# A nanobody against an M48 family metallopeptidase

The target is an M48 family metallopeptidase, a metal-dependent protease, from a candidate bacterial phylum. Its site combines several helices, an exposed strand and hydrophobic loops.

Target sequence: MRSLRLVRAGLALTLLVVAACETAPLTGRSQLIIVPEQQELAMGLQAYQDVLKKSRLSRDAAASEQVSRVGLRIAAATGRTDYRWEFHLIEDKQVNAFCLPGGKVAVYTGILPVTRDDAGLAAVLGHEVSHAIARHGAERMSQGLLVETGLAATQVALARNDPGMVRNVTALLGAGASVGLLLPWSRTQESEADHLGLIYMAKAGYPPSAARDLWVRMKAMSGGQRQPEFLSTHPAPETRIQQIEAWMPEAMRYYTPR

Starting nanobody: QVQLVESGGGLVQAGGSLRLSCAASGSLFIFYRMGWYRQAPGKQRELVAVISRGGVTKYADSVEGRSTISSDNAKNTVYLQLSSLKPEDTAVYYCNAEMYFFGGIVLKLDYWGQGTQVTVSS

Numbering runs sequentially along each chain, not by an antibody scheme. The nanobody's three binding loops are CDR1, CDR2 and CDR3, and every mutation is in the nanobody. All structures and binding effects here are predicted, not measured.

## CDR3 and its neighbouring loops

What happens with phenylalanine in place of Tyr32 and serine in place of Gly103? Predicted binding is unchanged. CDR1's position 32 loses its contacts with the target's Glu148, Ala177 and Leu181, while Ser103 in CDR3 gains a hydrogen bond to the target's Cys99 backbone. Loss and gain may cancel, and the starting design remains the running best.

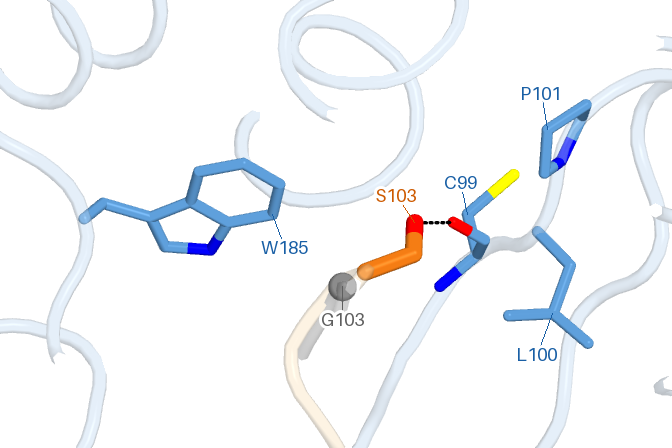
Serine in place of Gly103 near the target's Cys99 and Leu100, with the old residue gray, the new orange and the target blue. The close-ups each come from a single predicted structure, whose polar contacts are dashed; the text follows the consensus of the predictions, so the two can differ.

How about serine in place of Gly55 and leucine in place of Tyr100? The pair underperforms in silico. Gly55, in CDR2, only grazes the target's Ala152 and Gln155, while Tyr100, in CDR3, rests on target Leu181. The variant cannot be placed reliably, so its contacts offer no explanation.

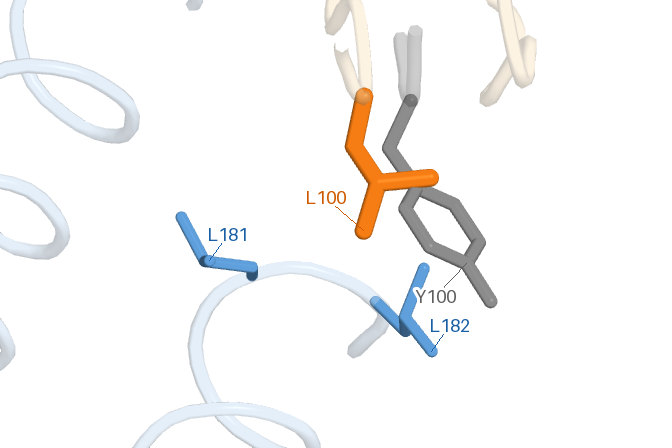
Leucine in place of Tyr100, with the target's Leu181 and Leu182.

Next, what of tyrosine in place of Gly55 and glutamine in place of Met99? Predicted binding is greatly reduced, and the pose is uncertain. Met99 lies against the target's Gln46 and Ala47. A polar amide may suit that surface poorly, or a ring may not fit at 55.

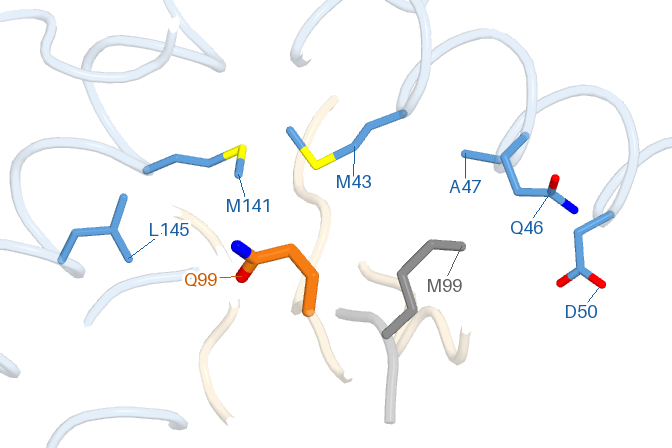
Glutamine in place of Met99, with the target's Gln46, Ala47 and Asp50.

## Polar edges and aromatic contacts

What follows from glycine in place of Lys58 and phenylalanine in place of Tyr111? The design ranks lower. Gly58 loses the lysine's contact with target Thr170. Phe111 touches target Gln46 but lacks the hydroxyl that bonded to target Asp50. Either loss could matter.

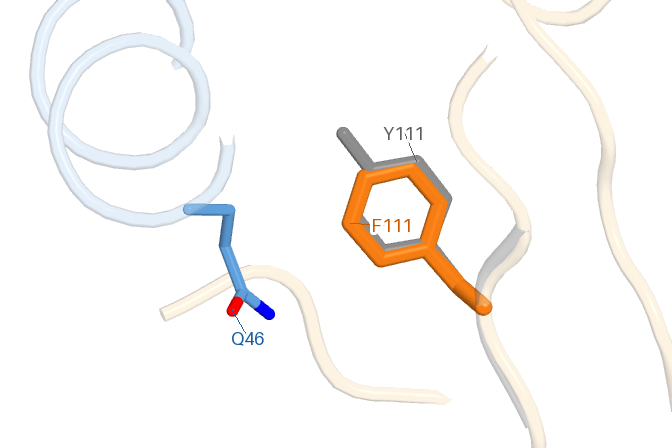
Phenylalanine in place of Tyr111 beside target Gln46, with the old binder laid onto the new pose.

And leucine in place of Ile30, with serine in place of Phe102? This variant is predicted to bind more weakly. CDR1's position 30 trades the target's Met43 for its Val35 and Met141. Phe102 covers the target's Arg140, Leu181 and Leu183, whereas serine hydrogen-bonds to Arg140 and touches Leu182, probably a poor return for the lost hydrophobic surface.

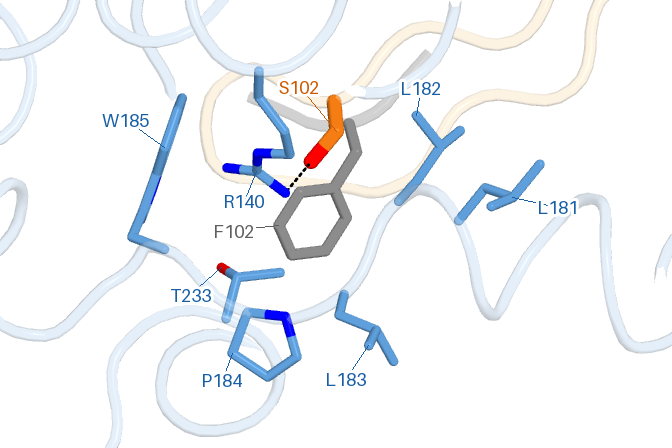
Serine in place of Phe102, with the target's Arg140 and Leu181 to Leu183.

What do alanine in place of Gly55 and leucine in place of Phe101 bring? The design ranks far lower, with no dependable pose. The binder's Phe101 sits against the target's Ala47, Leu100 and Pro101, a patch leucine may fill less well. Alternatively, position 55 may need glycine's backbone freedom.

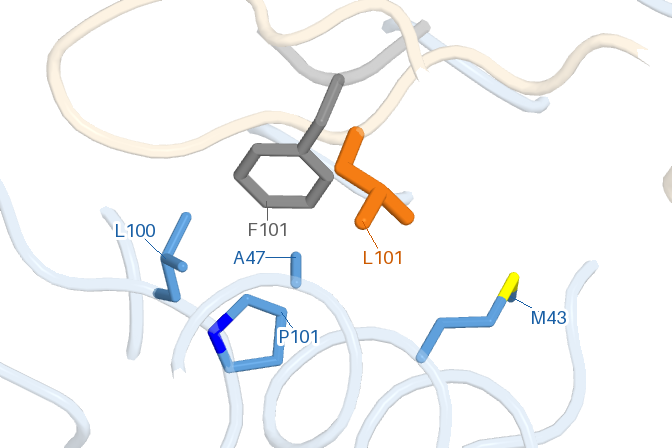
Leucine in place of Phe101, with the target's Ala47, Leu100 and Pro101.

## The helical faces and flanking loops

How does leucine in place of both Tyr32 and Val56 fare? Predicted binding is essentially unchanged. Leu32 makes no lasting contact. Leu56 keeps valine's contacts with the target's Ala152 and Leu173 and also reaches Leu151 and Gln155, perhaps offsetting that loss.

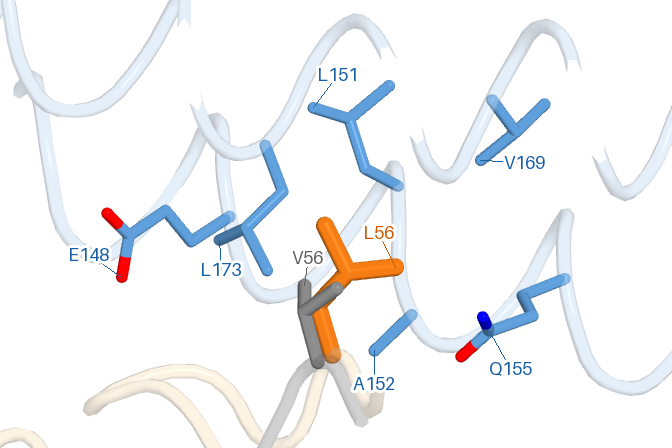
Leucine in place of Val56, with the target's Leu151, Ala152, Gln155 and Leu173.

What about isoleucine in place of Gly54 and tyrosine in place of Leu109? The design ranks about the same. Ile54 exchanges a backbone hydrogen bond to target Glu148 for packing against it and Thr149. Tyr109 keeps leucine's contact with target Asp50, adds a hydrogen bond to it and reaches Gln46. The extra contacts bring no net gain.

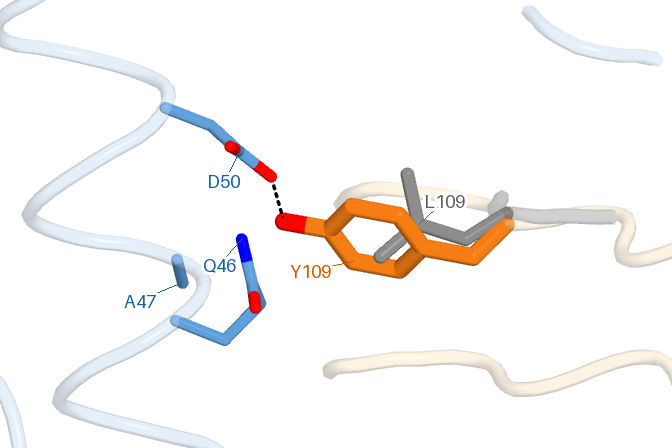
Tyrosine in place of Leu109 by the target's Gln46 and Asp50, with the old binder laid onto the new pose.

Suppose we put serine in place of Gly55 and tyrosine in place of Phe102? Predicted binding is sharply reduced, and no reliable pose emerges. A hydroxyl may be unwelcome beside the target's Leu181 and Leu183, but every variant replacing Gly55 has also ranked lower, whatever its partner mutation.

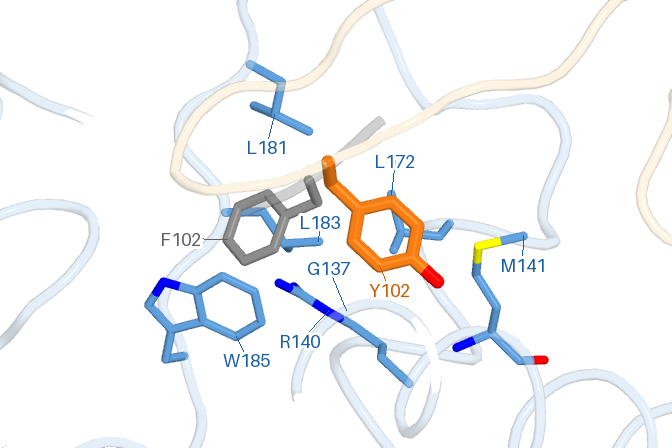
Tyrosine in place of Phe102, with the target's Arg140, Leu181 and Leu183.

What results from methionine in place of Arg53, leucine in place of Phe102, alanine in place of Gly104 and aspartate in place of Tyr111? The combination underperforms badly in silico, and its placement is uncertain. Arg53 and Gly104 only brush the target. Asp111 would put a negative charge near target Asp50, a plausible cause that four simultaneous mutations cannot establish.

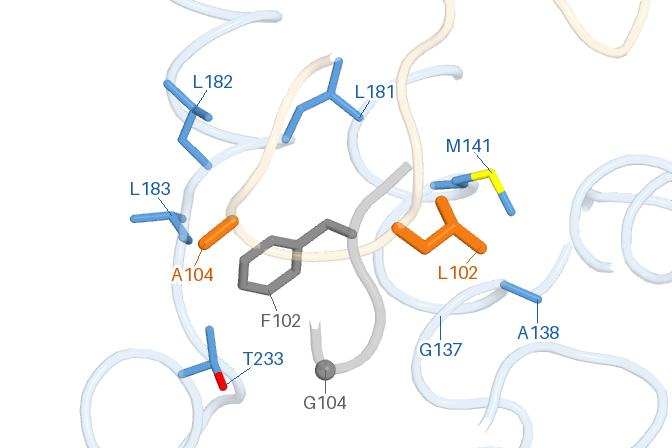
Leucine in place of Phe102 and alanine in place of Gly104, laid onto the earlier pose, with the target's Met141, Leu181 and Thr233.

In CDR1, what comes of asparagine in place of Ser27 and tyrosine in place of Phe29? The design is predicted to bind more weakly. Asn27 touches target Gln39 without serine's hydrogen bond. Tyr29 keeps target Val35 but loses Pro36, Gln39 and Met43, suggesting a looser fit.

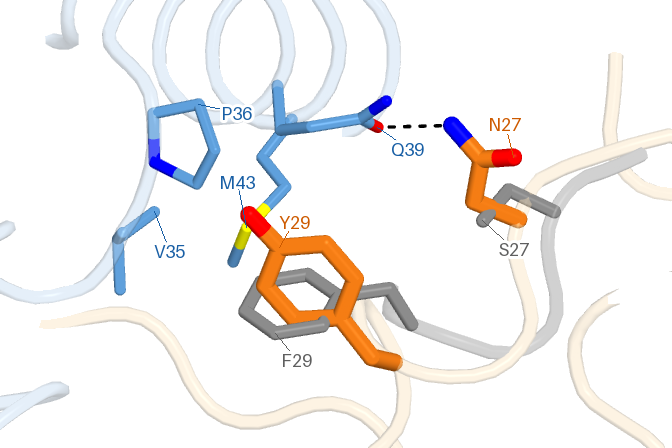
Asparagine in place of Ser27 and tyrosine in place of Phe29, with the target's Val35, Pro36, Gln39 and Met43.

## CDR2 and the middle of CDR3

What happens with leucine in place of Val56, proline in place of Tyr100, leucine in place of Phe102 and alanine in place of Gly103? Predicted binding is improved, and all four enter the running best. The pose shifts: Pro100 and Leu102 leave target Leu181 for the target's Met43 and Met141, flexible nonpolar partners. Ala103 meets target Leu100, and Leu56 again broadens its helix contact. Both leucines have appeared in variants that gained nothing, so the combination probably matters.

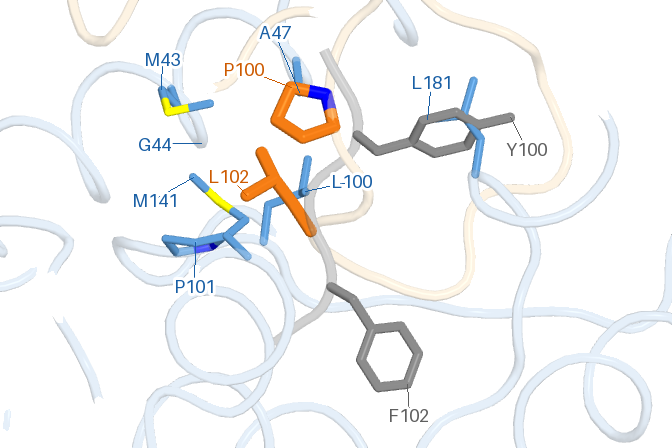
Proline in place of Tyr100 and leucine in place of Phe102 near the target's Met43 and Met141, with the old binder laid onto the new pose.

On that design, what of serine in place of Arg53 and proline in place of Val106? The pair outperforms the running best in silico and is kept. Arg53's salt bridge with target Glu148, present in the shifted pose, gives way to side-chain and backbone hydrogen bonds. Position 106 leaves target Glu229 for Gln94, Phe98 and Tyr108, whose aromatic rings plausibly suit proline.

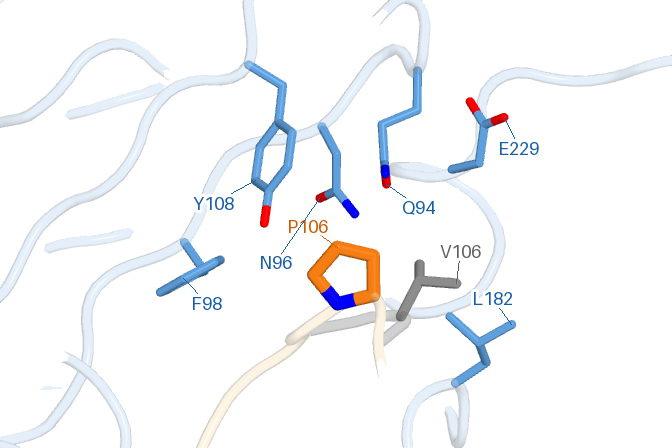
Proline in place of Val106, with the target's Gln94, Phe98, Tyr108 and Glu229.

How about aspartate in place of Gly54 and alanine in place of Leu107? Predicted binding is greatly reduced, with no trustworthy pose. Gly54's backbone bonds to target Glu148, which aspartate would likely repel. Leu107 has only faint target contacts, though shortening it could also contribute.

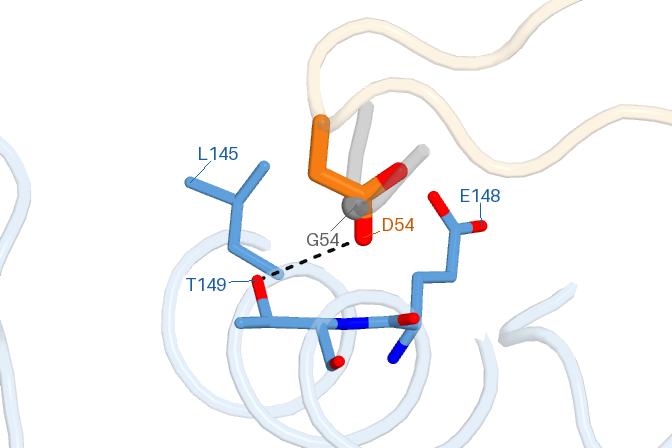
Aspartate in place of Gly54, with the target's Leu145, Glu148 and Thr149.

What if we put arginine in place of both Ser53 and Pro100? The design ranks lower. Arg53 loses serine's hydrogen bonds to target Glu148. Arg100 forms a salt bridge there and bonds to the target's Gly176 backbone, but leaves Met43 and Met141. The new polar contacts apparently do not repay the losses.

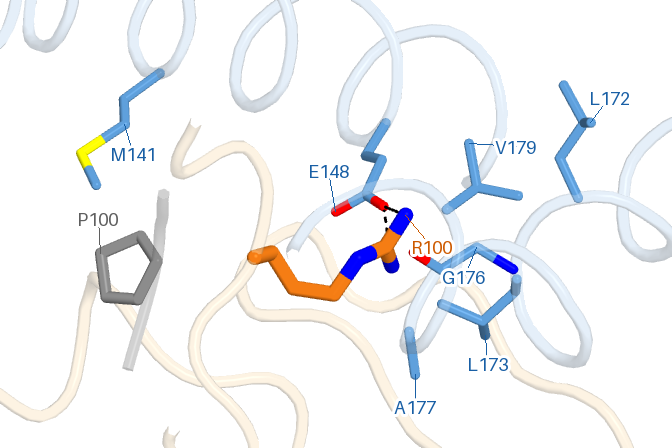
Arginine in place of Pro100, with the target's Met141, Glu148 and Gly176.

And arginine in place of Gly54, with proline in place of Gly104? This variant is predicted to bind more tightly and becomes the running best. Arg54 gives up the backbone bond to lie along the target's Leu145, Glu148 and Thr149, where its charge may help, although no salt bridge appears. Pro104 turns glancing contacts into packing against the target's Trp185 and Thr233, and may stiffen CDR3.

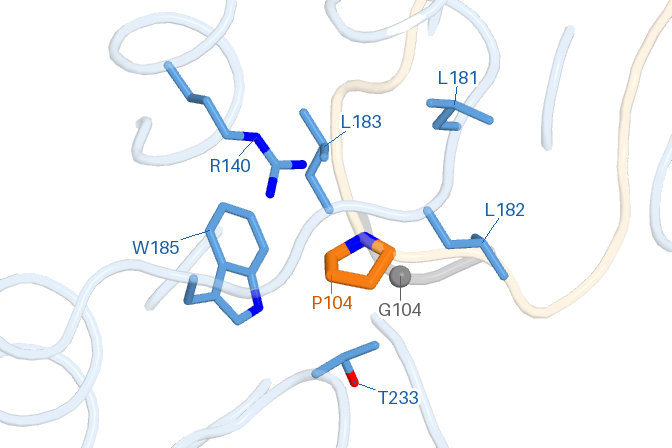
Proline in place of Gly104, with the target's Trp185 and Thr233.

## What the target wants

The best design ranks far higher than the start and has a confidently predicted interface. It carries Ser53, Arg54, Leu56, Pro100, Leu102, Ala103, Pro104 and Pro106.

Final nanobody: QVQLVESGGGLVQAGGSLRLSCAASGSLFIFYRMGWYRQAPGKQRELVAVISSRGLTKYADSVEGRSTISSDNAKNTVYLQLSSLKPEDTAVYYCNAEMPFLAPIPLKLDYWGQGTQVTVSS

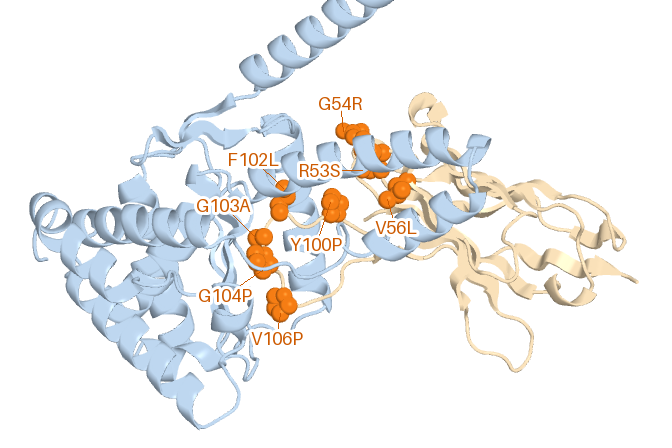
The final complex, target pale blue and binder pale orange, with side chains that differ from the start as orange spheres.

No mutation is tested alone, so these preferences are inferences. In CDR3, the predictions favor compact nonpolar side chains: Pro100 and Leu102 against target Met141, Ala103 and Pro104 against target Trp185, and Pro106 against target Phe98. They also favor keeping Met99, Phe101 and Tyr111, whose hydroxyl bonds to target Asp50.

In CDR2, they favor a small hydrogen-bond donor at 53 for target Glu148, a long positive side chain at 54, glycine at 55 and leucine at 56. The binder's Leu28 and Phe31 cover target Met43, while its framework Asp61 and Glu64 pair with target Arg167.

The predictions disfavor replacing Gly55, placing acids beside the target's Glu148 or Asp50, and trading CDR3's hydrophobic contacts for polar ones.